Binding AriR, a two-component-system connector protein from Pantoea, posed a mixed chemical problem: the site combined helical surfaces rich in leucine, isoleucine and valine with loops bearing aspartates and exposed backbone. The binder was an 82-residue helical miniprotein. All structures and effects described here came from a prediction model's assessment of the interface, and none was measured.

Target sequence, possibly a single domain: MKNNTNDISDEILGLIGRVVTGLLTADNVVTPDRITRALHRLSESTFDSTIRLHCQEIIEQLMKKMH

Starting binder: DSAPIGLALLIIMLAIKISEAKQNDDEEAMDEVEELAEEIDEELEEVEDELSEETVEKVKEHKSEYMEQFEEYKEAREAAEQ

This is the structural model for those sequences.
């Protein structure tokens, strides 16, 4: 049985892509805050616990790297 | 296992650095964009056997889309200097 713990969901990558592409094409600032807010909203709205966990992990790691 | 998370982080960092380079018109930030792009390629090569082909292709697609925005900025910058 395939378990995607070593993969990241299309939903998360798609969300990141939509946020970033929208900001870059409009010459807006891409900030960690805008990315983490989008990921946080996804983590609150999803029924998929794997997606929720991955969102939380990405947010946590991003905050660590941006210190 | 942090391989897919690490790639997502690199893609996000690439986008942030491209935005910084464009906003500040900063050659040092532009050099960092190129370094991040190379880092993504290296990480993909190291971990592609652990990921689905679909995920690898989507990461490459995101990188390509963001680098296209960066290249357009570089071309506009060079044209303005002429």
């Amino acid at each position: 049985m395939k378990n995607n713990t070593n993969d990241i969901s299309d939903e998360i990558l798609g969300l990141i892509g939509r946020v970033v592409t929208g900001l870059l094409t409009a010459d807006n600032v891409v900030t960690p805050d805008r990315i983490t807010r989008a990921l946080h909203r996804l983590s609150e709205s999803t029924f998929d616990s794997t997606i929720r966990l991955h969102c939380q992990e990405i947010i946590e790691q991003l905050m660590k790297k941006m210190h | 296992d942090s391989a897919p998370i690490g790639l997502a982080l690199l893609i996000i960092m690439l986008a942030i650095k491209i935005s910084e380079a464009k906003q500040n018109d900063d050659e040092e930030a532009m050099d960092e964009v190129e370094e991040l792009a190379e880092e993504i390629d290296e990480e993909l090569e190291e971990v592609e056997d652990e990921l689905s082909e679909e995920t690898v292709e989507k990461v490459k697609e995101h990188k390509s889309e963001y680098m296209e925005q960066f290249e357009e900025y570089k071309e506009a910058r060079e044209a303005a200097e002429q």

At the start, the binder's first helix lay along the target's hydrophobic side chains, while its third helix and the preceding loop met target D7, D10, L13, V20 and L24. Every mutation was made in the running best binder.

Trial 1 changed I to Q at position 5, I to T at 12 and S to T at 52, and greatly underperformed in silico. No reliable pose emerged. Binder I5 had touched target H54 and I58, I12 had nestled among target I16, I35 and L62, and S52 had hydrogen-bonded to target D7. Making both hydrophobic contacts polar was a plausible cause.

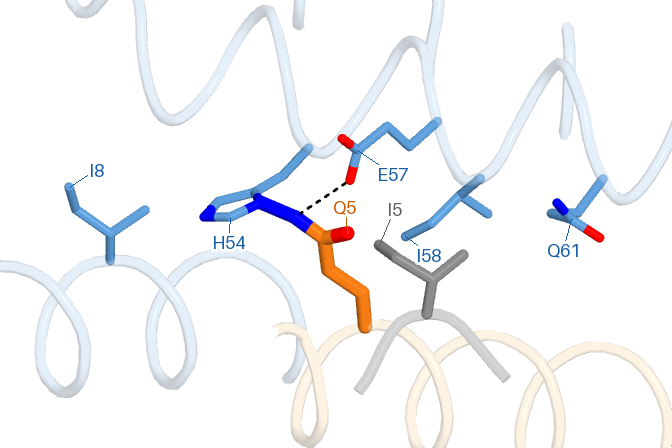
I to Q at position 5 near target H54 and I58, with the old side chain gray, the new one orange and target residues blue. In every panel, a dashed line is a polar contact in that particular model; the text counts only contacts that most of the models share.

Trial 2, with I to V at position 16, Q to T at 23 and Y to M at 66, was inferior by the score. The shorter V16 kept target P32 but lost V30, and T23 gave up a hydrogen bond to the backbone of target D27. Those losses may have outweighed M66 reaching target L24 as well as V20.

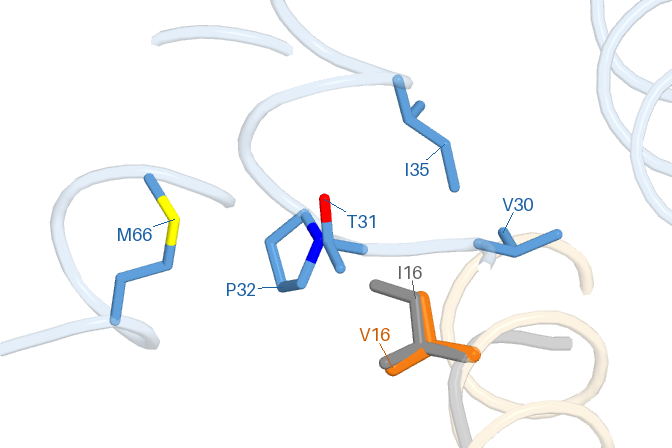
I to V at position 16, with target V30, P32 and I35.

Trial 3 combined A to T at position 8 with V to I at 59; predicted binding improved, and both were carried forward. Alanine had only grazed target I8 and I58, whereas the larger threonine packed against them. Position 59 made no stable target contact either way, so better filling at 8 seemed the likelier explanation.

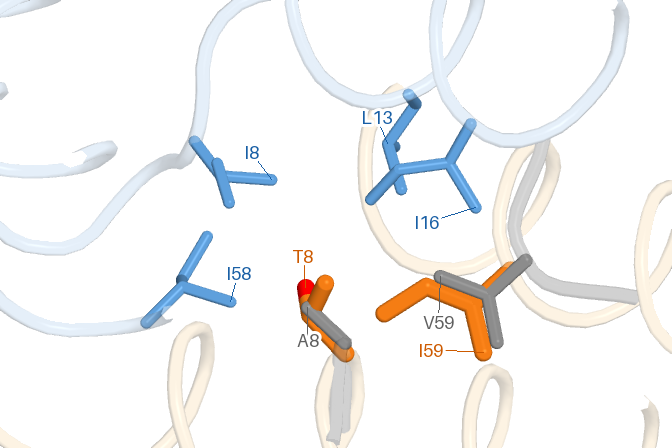
A to T at position 8 and V to I at 59, with target I8, L13, I16 and I58.

In trial 4, L to I at position 9, A to F at 15 and L to A at 51 were heavily disfavored by the calculation, leaving no dependable pose. Binder L9 had rested on target Q61 and L62, and L51 had hardly reached the target. A15 had sat against target V20, where a phenyl ring may not have fitted.

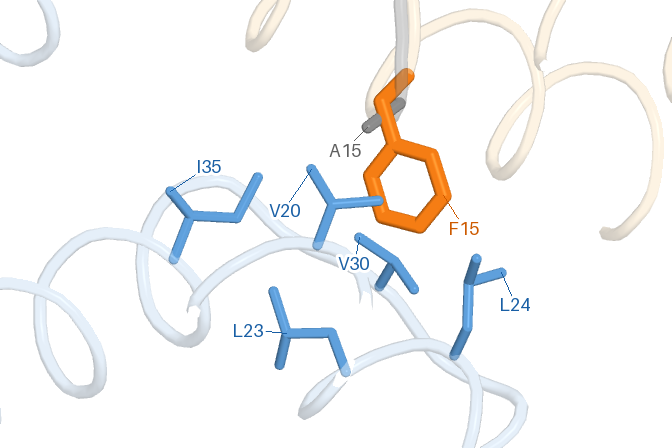
A to F at position 15, with target V20, L23 and L24.

Trial 5 introduced A to N at position 15, E to L at 54 and K to L at 58, and was expected to be a much weaker binder. The model could not place it confidently. The mutations removed an acid near target D10, but also took away K58's salt bridge to that residue and put a larger, polar group where alanine had met target V20.

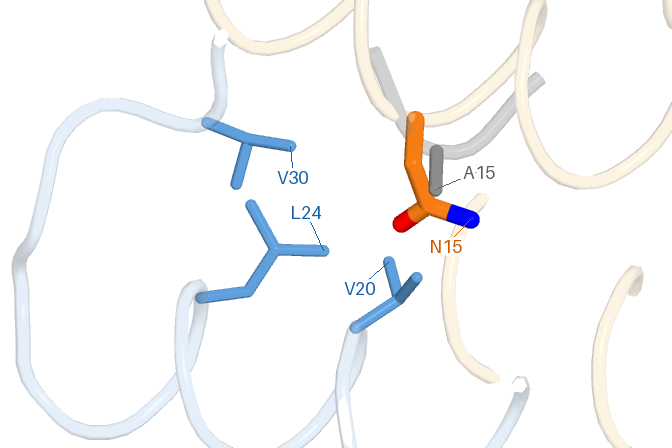
A to N at position 15, with target V20, L24 and V30.

Trial 6, pairing K to R at position 22 with L to V at 51, outperformed the running best in silico and replaced it. Arginine preserved lysine's salt bridge to target D27 and hydrogen bond to the target L24 backbone, and its broad, flat end may explain the added packing on L24. V51 remained peripheral. Elsewhere, binder Y66 gained contact with target L24, while binder S19 and Q23 lost hydrogen bonds to the target's backbone.

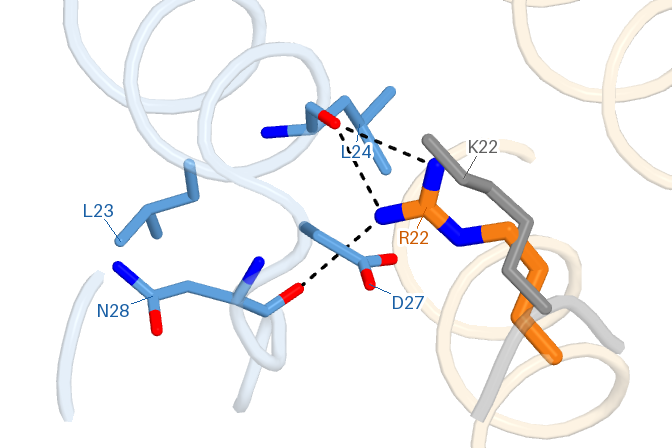
K to R at position 22, with target L24, D27 and N28.

With P to L at position 4 and R to V at 22, trial 7 was far inferior by the score. The pose shifted, and L4 met target S9 instead of D7 and I8. Short and uncharged, V22 retained none of arginine's interactions with target L24 and D27. Either end of the helix could have been responsible.

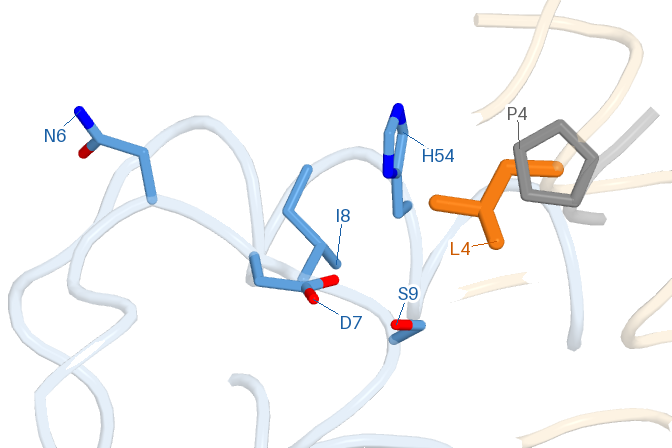
P to L at position 4, with target D7, I8 and S9.

Trial 8 made E to V at position 50 and K to L at 58, and predicted binding was sharply reduced. Lysine had paired with target D10 and lain against L13; leucine merely brushed target G14. New hydrogen bonds, from the V50 backbone to target N6 and from binder S52 and T55 to target D10, apparently did not compensate. Binder R22 also lost its salt bridge.

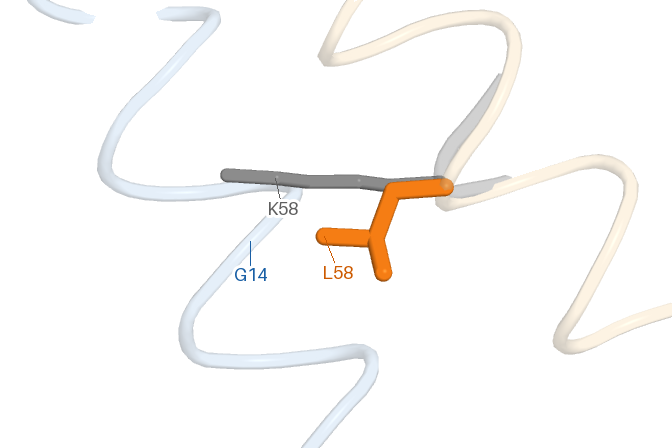
K to L at position 58 near target G14, with the old binder laid onto the new pose.

In trial 9, E to N at position 71 and Y to F at 73 left predicted binding essentially unchanged, and neither was kept. Both positions lay on the third helix without lasting target contact, before or after.

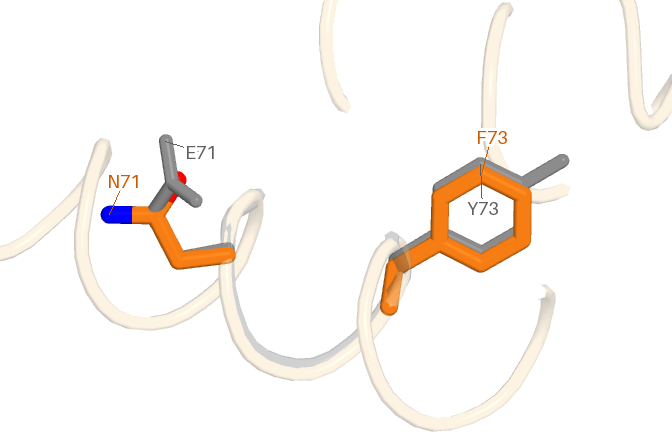
E to N at position 71 and Y to F at 73, with no target residue near enough to draw.

Trial 10 brought P to A at position 4, Y to W at 66 and Q to I at 69; it was favored by the calculation and became the running best. Tryptophan kept tyrosine's packing on target V20 and L24 and added a hydrogen bond to T21, suiting a hydrophobic patch with a polar edge. I69 held target L24 but released T25, and A4 retained target D7 and I8. The separate contributions were not resolved.

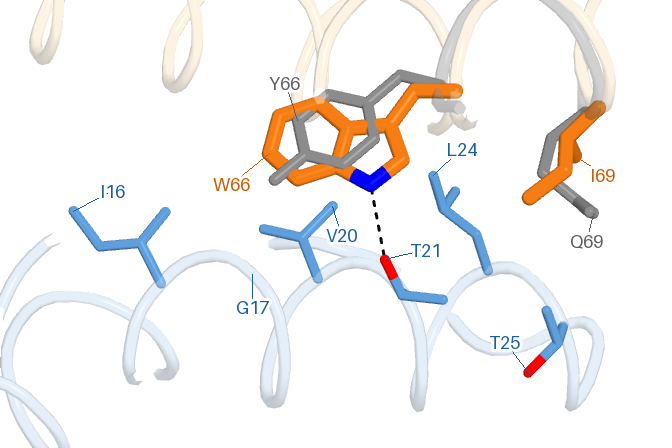
Y to W at position 66 and Q to I at 69, with target V20, T21, L24 and T25.

Trial 11, with D to G at position 25 and E to R at 65, performed about equally in silico and was not adopted. Loop position 25 stayed clear of the target. Position 65 leaned on target T21 with either charge, suggesting that charge mattered little there.

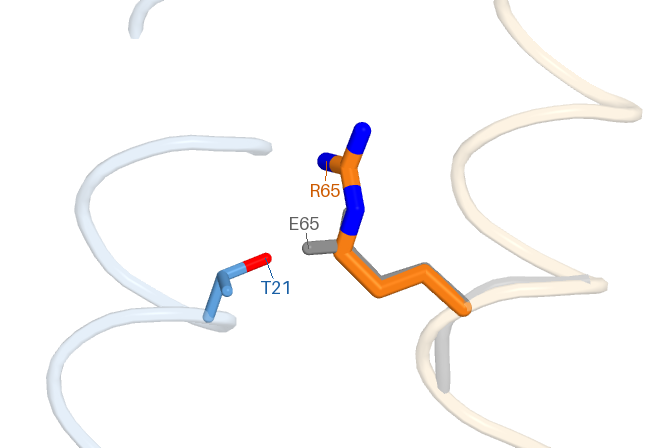
E to R at position 65, with target T21.

For trial 12, L to R at position 9, E to K at 50 and W to R at 66 gave a much weaker expected binder. R9 kept target Q61 but lost I58 and L62, while R66 kept target V20 but lost L24 and the T21 hydrogen bond. K50 stayed marginal. Charged groups probably covered these two nonpolar patches poorly.

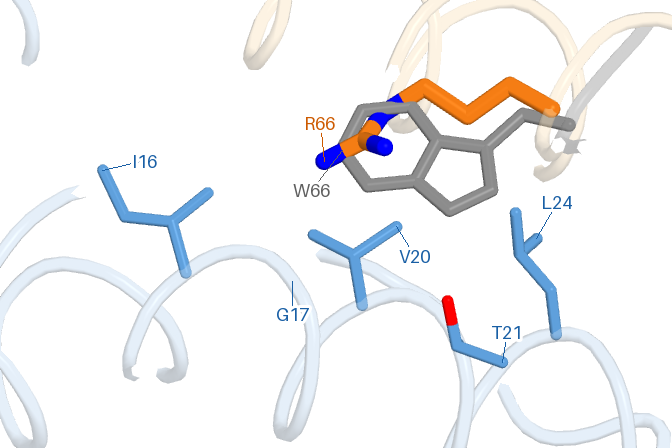
W to R at position 66, with target V20, T21 and L24.

Trial 13 changed D to G at position 1 and M to F at 13, and underperformed badly in silico. Glycine removed an acid near target E57, and phenylalanine touched target K65 as methionine had. The pose nevertheless moved, and binder A4 left target D7 and I8. The mutated residues' own contacts did not explain the decline.

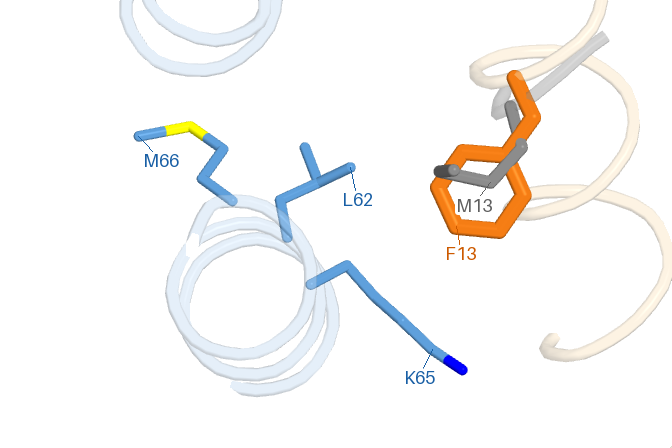
M to F at position 13, with target L62, K65 and M66.

In trial 14, I to K at position 12 and H to Y at 62 were strongly disfavored by the calculation, and no trustworthy pose remained. In the earlier pose, lysine would have placed a charge among target I16, I35 and L62. Tyrosine, meanwhile, replaced a histidine that had hydrogen-bonded to the target L13 backbone and fitted against G17.

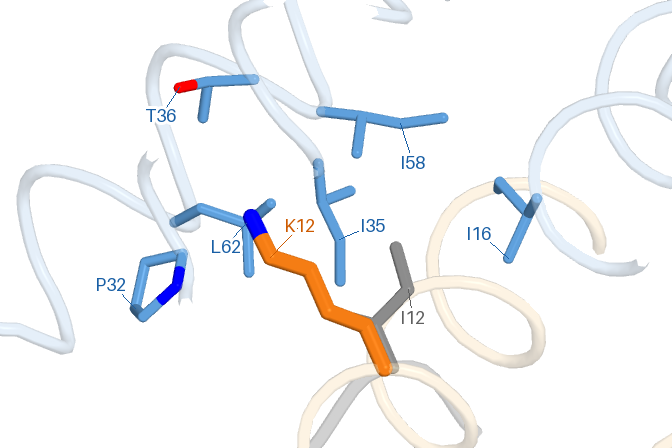
I to K at position 12 near target I16, I35 and L62, with the variant laid onto the earlier design's pose.

Trial 15 carried A to G at position 4, A to K at 15 and E to R at 53, and predicted binding fell steeply. Its placement was uncertain. Glycine removed the methyl group beside target D7 and I8, and E53 had scarcely met target K2. Every replacement of A15 had been larger and had accompanied an unresolved pose, suggesting little room beside target V20, although none was tested alone.

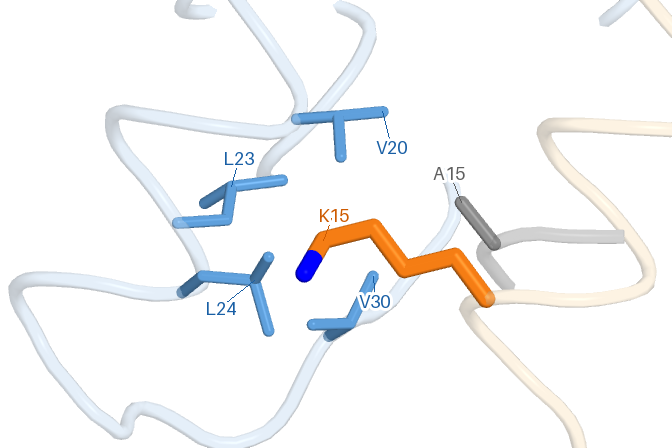
A to K at position 15, with target V20, L23 and L24.

Trial 16, comprising I to M at position 5, S to Y at 19 and I to F at 59, was greatly inferior by the score. M5 touched target I58 in place of H54 and E57, and F59 lost a faint contact with target L13. Y19 lay against target V29 and V30 but lacked serine's hydrogen bond to the V30 backbone, which may have required a short side chain.

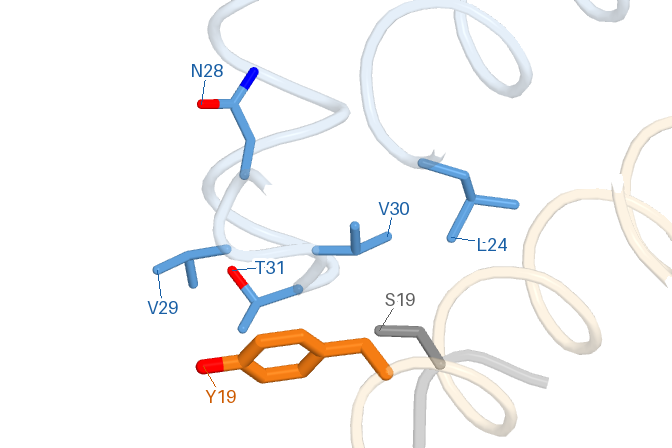
S to Y at position 19, with target V29 and V30.

Trial 17 made A to H at position 4 and E to T at 50, and was expected to bind far more weakly. H4 hydrogen-bonded to target H54 but, like leucine earlier, traded D7 and I8 for S9. The backbone of the formerly peripheral position 50 also bonded to target S9. Bulk at position 4 may have disturbed the fit around this target loop.

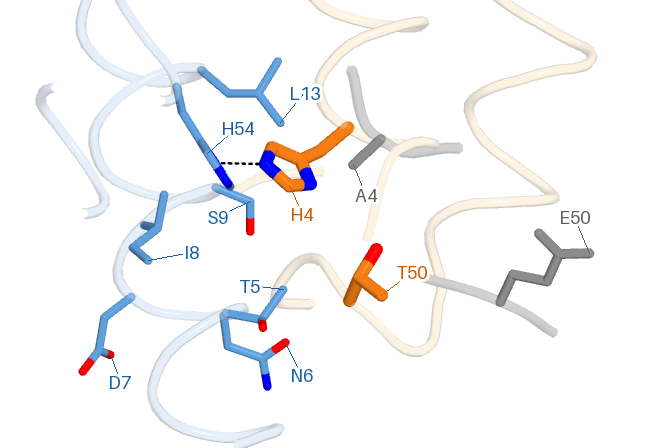
A to H at position 4 and E to T at 50, with target D7, I8, S9 and H54.

The best design overall was that of trial 10, predicted to bind far better than the start through a confidently modelled interface. It carried A4, T8, R22, V51, I59, W66 and I69.

Final binder: DSAAIGLTLLIIMLAIKISEARQNDDEEAMDEVEELAEEIDEELEEVEDEVSEETVEKIKEHKSEWMEIFEEYKEAREAAEQ

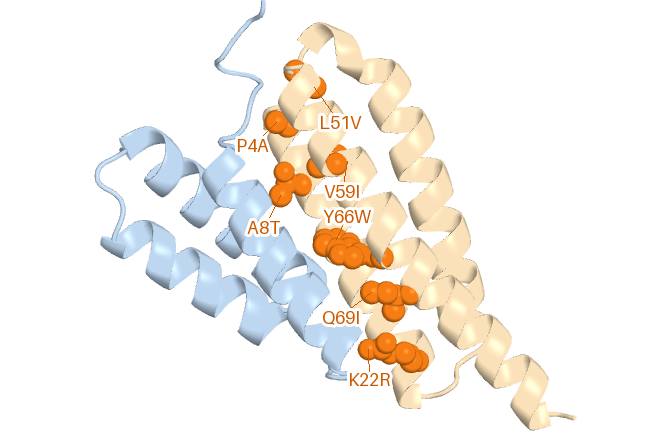
The final complex, with the target pale blue, the binder pale orange and side chains differing from the start as orange spheres.

Because mutations came in groups, the preferences at single positions remained inferences. The predictions favored aliphatic residues at binder positions 5, 9, 12 and 16, covering the target surface around I16, P32, I35, H54, I58 and L62, with threonine at 8 against target I8. They favored alanine at 4 and 15, and tryptophan at 66 with isoleucine at 69 over the target V20 and L24 patch. The preferred polar anchors were binder R22 and K58 for target D27 and D10, binder S52 and T55 for target D7, and binder S19 and H62 for the target's backbone. The calculations argued against polar or charged groups in the hydrophobic core, bulk at 4, 15 or 19, and giving up either salt bridge for an aliphatic side chain.